The target is the TnpV protein from Actinomycetes.

Target sequence: MNPYGTRMREHYAKHRATELAAIADPESFFEELGLQIEAEIDTLADQIAGPSDPSEGYLERVGRLTEARTTAESEVLRQHMRPGLTTPPNT

Starting nanobody, numbered sequentially along the chain: QLQLVESGGGLVQAGGSMRLSCAASGHIPGYLLGWHRQAPGKQRELVAKILIGYTNYDDSVKGRFTISRDNTKNTVYLQMNSLKVEDTAVYYCAADVNLRGEKEKYWGQGTQVTVSS

Computed backbone of the complex, before any changes:
């Protein structure tokens, strides 16, 4: 299970205990949710970063890509941890 | 191979409303879904995109268009209100995914939206 799956299971245990109790196979559920979150973060980070700028230096590029991933991670996790955002679609 | 199925386009009078739908044919994690449009003689441009609750809009449609997603159906909607003649275009559904560094982009076939004055 990746770190996002582990973190979401902890979030459910702390804040969504009733929903957690209703999950028939929690190991599989959070493994799949973790992979979904990783893909969402990678996808959103790519969109935030945008295309390469040929006038951009190496350190500037690294900073932009790092900031984009940090922003994407924060936004994706915030959306999954919002009150009222329900369980991801069943697989 | 992901297929995108669009619906809802047609003819509408200026000031009117229309809703476009786009359904993905399969479940893949991490979809960024969106709408683009292409007017005659112009390049295709982004209109709106959504990933979970994250949304982004072109400035020309902010306040008039709303993108939303049905999380249980892998379906994205574009509600278009206060339509203008300038919104006339072919509207394309797009899906972007980055799965472990593998980037893929899928397009629908497009649906014509015509706004008459």
């Amino acid at each position: 299970m990746n770190p996002y799956g582990t973190r979401m299971r902890e979030h459910y245990a702390k804040h969504r205990a009733t929903e957690l109790a209703a999950i028939a196979d929690p190991e599989s559920f959070f493994e799949e949710l973790g992979l979904q979150i990783e893909a969402e973060i990678d996808t959103l980070a790519d969109q935030i970063a945008g295309p390469s700028d040929p006038s951009e230096g190496y350190l500037e590029r690294v900073g932009r890509l790092t900031e984009a991933r940090t922003t994407a991670e924060s936004e994706v996790l915030r959306q999954h941890m919002r009150p009222g955002l329900t369980t991801p679609p069943n697989t | 191979q992901l297929q995108l199925v669009e619906s809802g386009g047609g003819l509408v009078q200026a000031g009117g409303s229309m809703r476009l739908s786009c359904a993905a044919s399969g479940h893949i994690p991490g979809y960024l879904l969106g709408w683009h449009r292409q007017a005659p003689g112009k390049q295709r441009e982004l209109v709106a995109k959504i990933l979970i609750g994250y949304t982004n809009y072109d400035d020309s449609v902010k306040g008039r268009f709303t993108i939303s997603r049905d999380n249980t159906k892998n379906t994205v909607y574009l509600q278009m209100n206060s339509l203008k003649v300038e919104d006339t275009a072919v509207y394309y559904c797009a899906a972007d995914v980055n799965l472990r560094g593998e980037k893929e982009k899928y397009w629908g076939q497009g649906t014509q939206v015509t706004v008459s004055s």

All structures and binding effects described here were predicted by computation rather than measured.

## Variant 1: G30A

Gly30, in the nanobody's CDR1 loop, made a backbone hydrogen bond to the target's Thr43. With alanine in its place, the design was predicted to bind more weakly, so the starting sequence remained the baseline. No reliable binding arrangement emerged, perhaps because the loop needed a backbone shape that glycine adopts more easily.

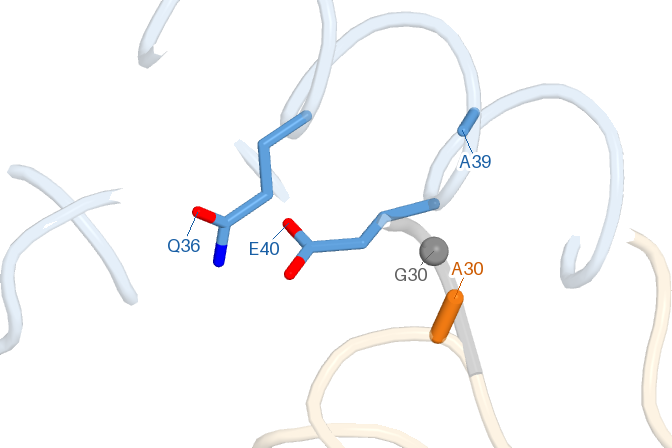
G30A near target Gln36, Ala39 and Glu40, with the old side chain in gray, the new one in orange and target residues in blue. Each close-up shows one of several predicted models, with close polar atoms joined by dashes; the text goes by what most predictions agree on, which may be fewer bonds.

## Variant 2: Y54I

In CDR2, Tyr54 rested against the target's Leu44 and Glu75. Swapping it for isoleucine gave a variant predicted to bind far more tightly, which became the baseline.

Ile54 lay against target Glu75 and Gln79. Elsewhere, binder Leu99 picked up a contact with target Glu38, while binder Leu51 lost one with target Thr43. A smaller nonpolar side chain may have fitted the helical surface better than the bulky ring, letting the nanobody settle a little differently.

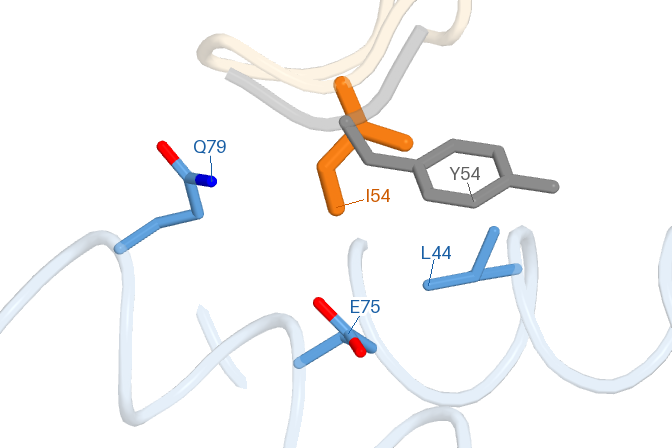
Y54I with target Leu44, Glu75 and Gln79.

## Variant 3: L32Q

Leu32 of CDR1, which touched the target's Thr43 and Gln47 in the new baseline, was changed to glutamine. The variant was predicted to bind far more weakly and was dropped. It could not be placed on the target with confidence. A polar amide is costly to shield from water, which probably made it a poor substitute for leucine.

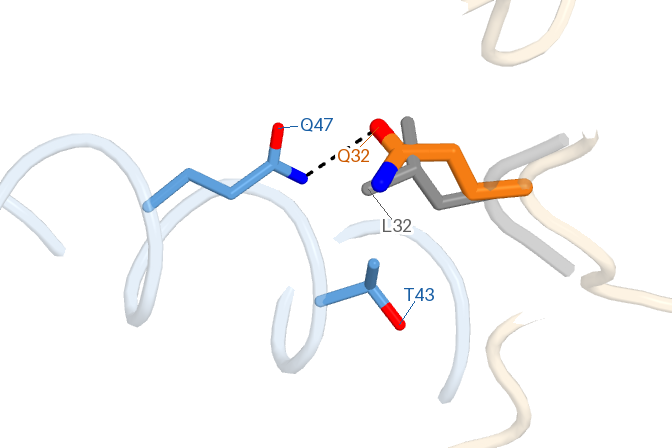
L32Q beside target Thr43 and Gln47.

## Variant 4: L32Y

Tyrosine was also tried in place of Leu32, next to target Thr43 and Gln47. This design was predicted to bind much more weakly than the baseline, and leucine stayed. The bound structure was again uncertain. Together, the substitutions suggested a site suited to a nonpolar side chain of moderate size.

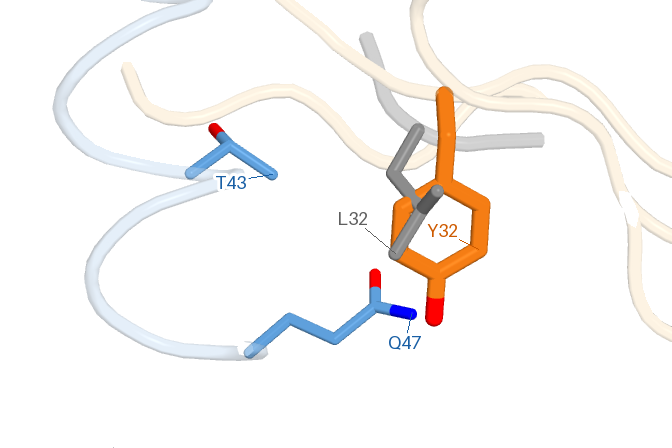
L32Y beside target Thr43 and Gln47.

## Variant 5: L99H

In CDR3, Leu99 sat against the target's Glu38 and Ala39. With histidine there, the nanobody was predicted to bind more tightly, and L99H joined the baseline.

His99 kept both contacts and added a hydrogen bond to Glu38, while the neighboring binder residue Asn98 gained one to the backbone of target Asp42. Histidine probably suited this acidic spot because its ring can both pack and donate a hydrogen bond.

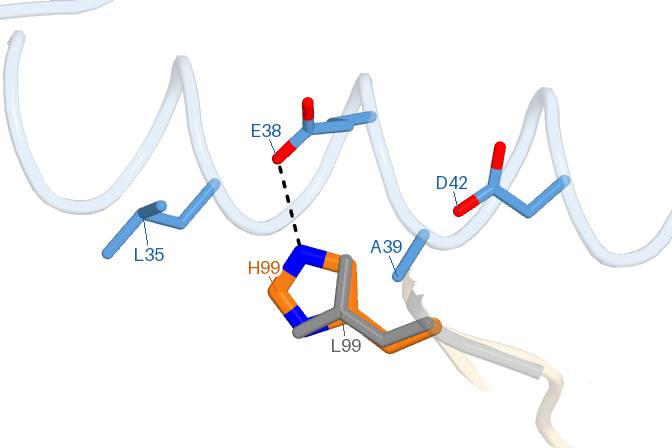
L99H among target Leu35, Glu38, Ala39 and Asp42.

## Variant 6: R100Y

Binder Arg100 lay along target Glu38, formed a salt bridge with it, and made a backbone hydrogen bond to target Asp42. The tyrosine variant was predicted to bind far more weakly and was set aside.

Tyr100 still touched Glu38 and hydrogen-bonded to it, but the salt bridge and the Asp42 bond were gone. Binder His99 also lost its hold on Glu38. The neutral ring apparently gave up a charge pairing and disturbed its neighbor as well.

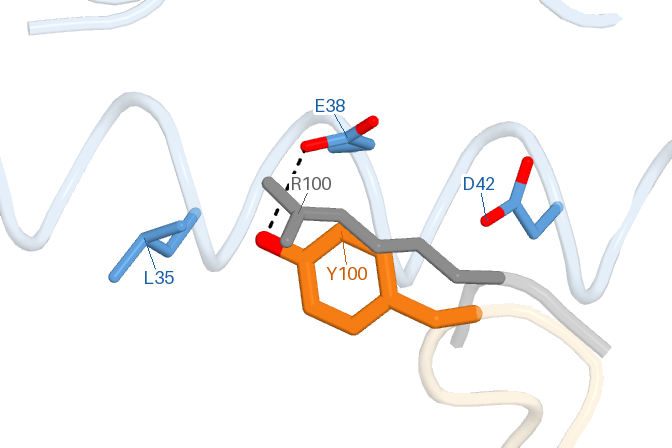
R100Y with target Leu35, Glu38 and Asp42.

## Variant 7: D96L

Asp96 in CDR3 only grazed the target's Thr43. Replacing it with leucine left predicted binding about the same, and the baseline stood. Leu96 just brushed target Thr43 and Gln47, suggesting that neither side chain contributed much directly.

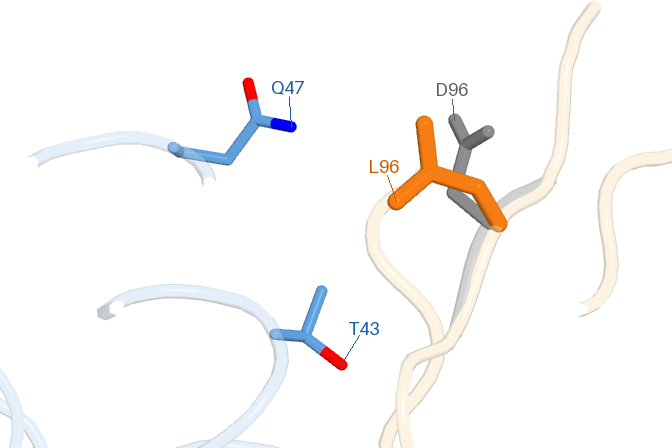
D96L near target Thr43 and Gln47.

## Variant 8: K103R

The binder's Lys103 formed a salt bridge with target Asp46. An arginine version was predicted to bind about as tightly, so lysine was retained. Arg103 made the same bridge, and either positive side chain seemed able to do the job.

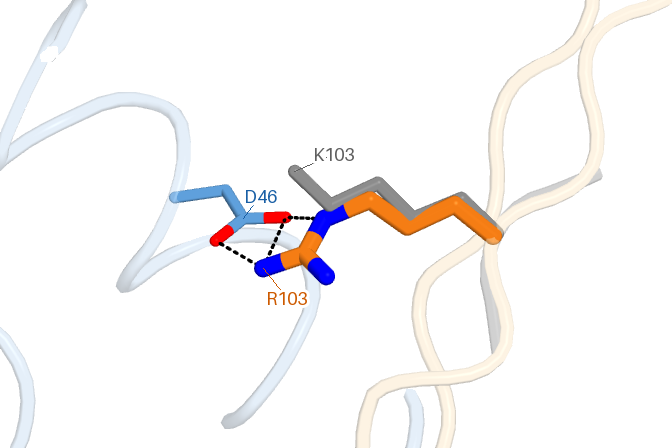
K103R opposite target Asp46.

## Variant 9: P29H

Histidine replaced Pro29, a CDR1 residue that leaned on target Gln36. The resulting nanobody was predicted to bind more weakly and was not kept. His29 still touched Gln36, so the contacts did not explain the difference. Proline's rigid ring may have helped to shape the loop.

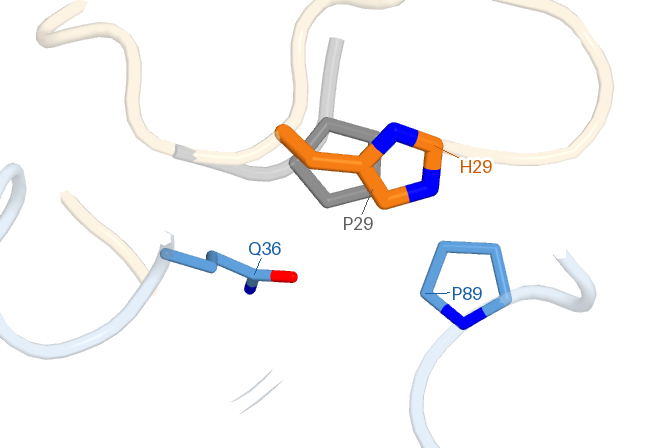
P29H with target Gln36 and Pro89.

## Variant 10: I54N

Binder Ile54, nestled against target Glu75 and Gln79, was mutated to asparagine. This variant was predicted to bind far more weakly, leaving the baseline unchanged. There was no dependable complex to inspect. Because asparagine is roughly similar in size but polar, the loss of nonpolar surface was a likely cause.

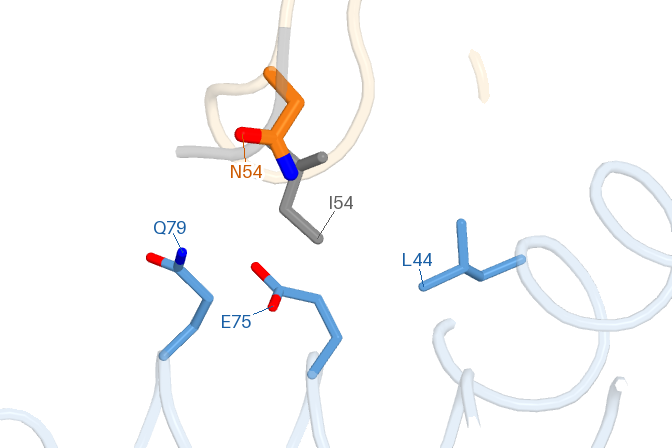
I54N alongside target Leu44, Glu75 and Gln79.

## Variant 11: V97R

Val97 of CDR3 made only glancing contact with target Ala39 and Thr43. Arginine at this position produced a design predicted to bind more tightly, and it was carried forward.

Arg97 packed against Ala39, and over in CDR2, Gly53 gained a backbone hydrogen bond to target Gln79. The longer side chain probably reached surface that valine could not. Its charge may also have suited this acidic helix, although no salt bridge appeared.

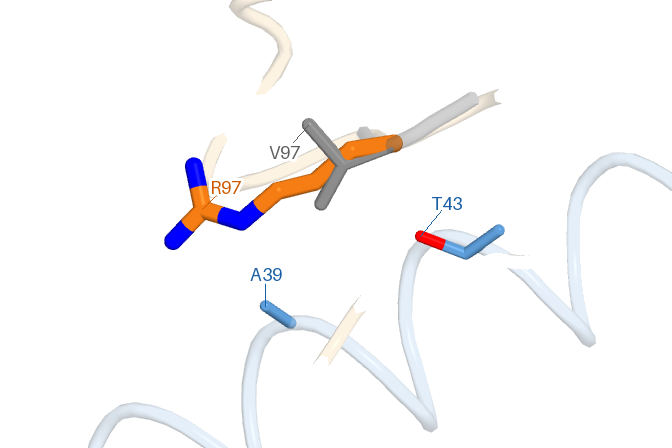
V97R near target Ala39 and Thr43.

## Variant 12: N98Y

The binder's Asn98 packed against target Asp42 and Asp46, hydrogen-bonding to Asp46 and to the backbone of Asp42. Its own backbone bonded to target Thr43. With tyrosine substituted, the nanobody was predicted to bind much more weakly, and the mutation was discarded.

Tyr98 preserved the packing and the Thr43 bond but lost the hydrogen bonds to both aspartates. Binder His99 also lost its bond to target Glu38. The small amide seemed to offer a bonding geometry that a large ring could not reproduce.

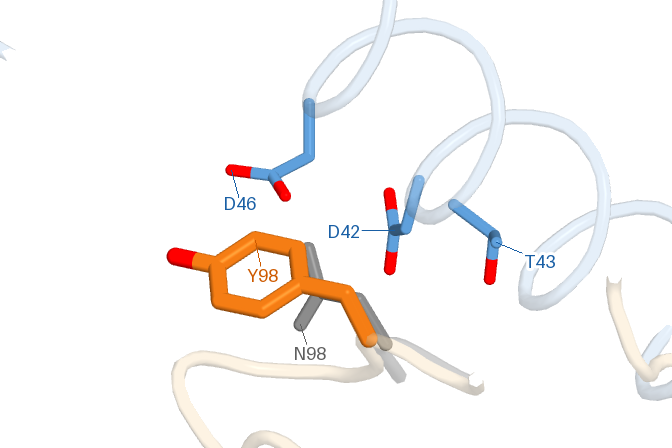
N98Y with target Asp42, Thr43 and Asp46.

## Variant 13: D96G

Binder Asp96, still scarcely in contact with target Thr43, was changed to glycine. The variant was predicted to bind far more weakly, so aspartate stayed. No convincing bound arrangement was found. Since leucine had been tolerated, losing the charge was an unlikely explanation. Having no side chain may instead have left the base of CDR3 too flexible.

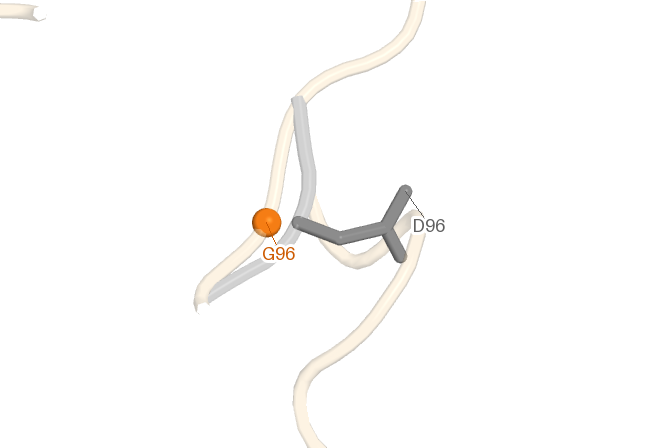
D96G laid onto the baseline's pose, with no target residue close enough to draw.

## Variant 14: I52T

In CDR2, Ile52 contacted target Glu40, Val76 and Gln79. Threonine made little difference to predicted binding and was not adopted. Thr52 touched only Gln79, and binder Gly53 lost its hydrogen bond to that residue. The contacts did not explain why these losses cost so little.

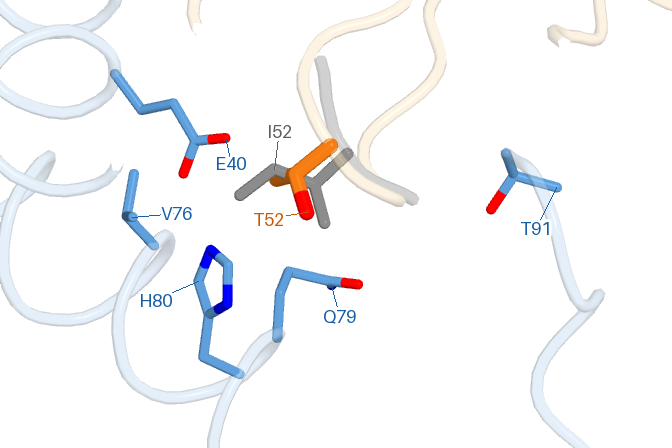
I52T among target Glu40, Val76, Gln79, His80 and Thr91.

## Variant 15: L51V

The binder's Leu51 spanned target Glu40 and Leu44. When it was shortened to valine, the design was predicted to bind more weakly, and the baseline kept leucine. Val51 reached only Leu44, and the bond between binder Gly53 and target Gln79 disappeared. That bond had also been lost in I52T without a clear penalty, so reduced reach seemed the likelier cause.

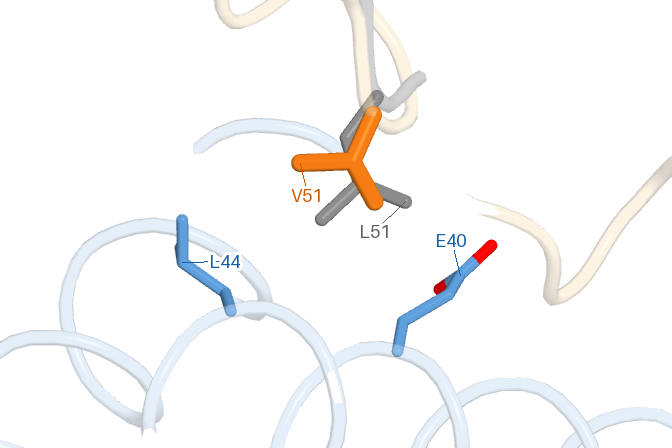
L51V beside target Glu40 and Leu44.

## Variant 16: I54M

Methionine took the place of binder Ile54, which lay against target Glu75 and Gln79. The two versions were predicted to bind about equally, and isoleucine remained. Met54 kept the Gln79 contact and traded Glu75 for target Leu44, consistent with a site that accepts nonpolar, nonaromatic side chains of different shapes.

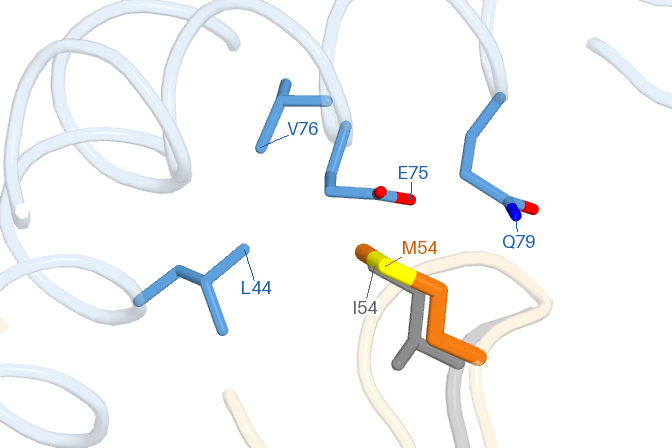
I54M with target Leu44, Glu75, Val76 and Gln79.

## Variant 17: R100P

Proline replaced binder Arg100, with its salt bridge to target Glu38 and backbone hydrogen bond to target Asp42. This nanobody was predicted to bind far more weakly and was rejected. Its position on the target was uncertain. Proline has neither a positive charge nor a backbone NH, so it probably removed both interactions and may have bent the loop too.

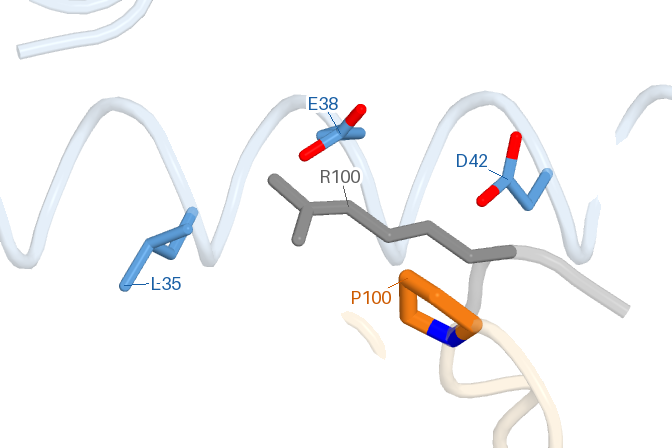
R100P near target Leu35, Glu38 and Asp42.

## The resulting design

The best design was variant 11, which combined Y54I, L99H and V97R. It was predicted to bind far more tightly than the starting nanobody, with a confidently modelled interface.

Final sequence: QLQLVESGGGLVQAGGSMRLSCAASGHIPGYLLGWHRQAPGKQRELVAKILIGITNYDDSVKGRFTISRDNTKNTVYLQMNSLKVEDTAVYYCAADRNHRGEKEKYWGQGTQVTVSS

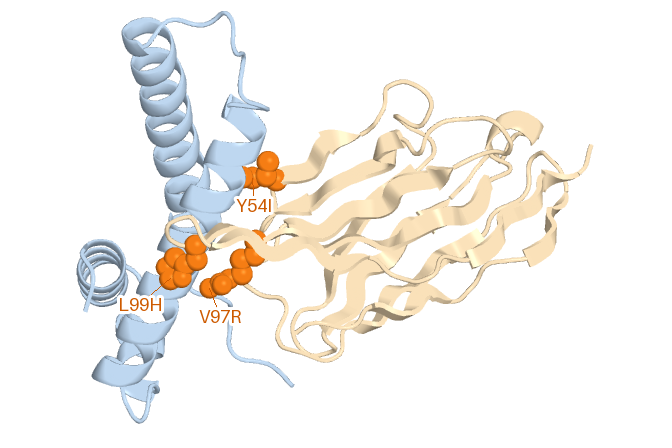
The whole final complex, with the target in pale blue, the binder in pale orange and the side chains that differ from the start as orange spheres.

## What this target wants

The predictions favored a CDR3 that met the target's acidic helix, from Glu38 to Asp46, with positive charges and hydrogen bond donors. On the binder, that meant a long Arg97, a compact Asn98, a hydrogen-bonding His99, a salt-bridging Arg100, and lysine or arginine at 103.

In the other loops they favored medium-sized nonpolar side chains: Leu32 against target Gln47, Leu51 across target Glu40 and Leu44, and isoleucine or methionine at 54 beside target Gln79. Binder position 52 accepted isoleucine or threonine. Binder Lys49 hydrogen-bonded to target Gln47 but was never varied.

The predictions disfavored tyrosine at binder positions 32, 54, 98 and 100, polar amides at 32 and 54, and the shorter valine at 51. They also argued for care with residues likely to set loop shape, which meant keeping Pro29 and Gly30 and avoiding glycine at 96 or proline at 100.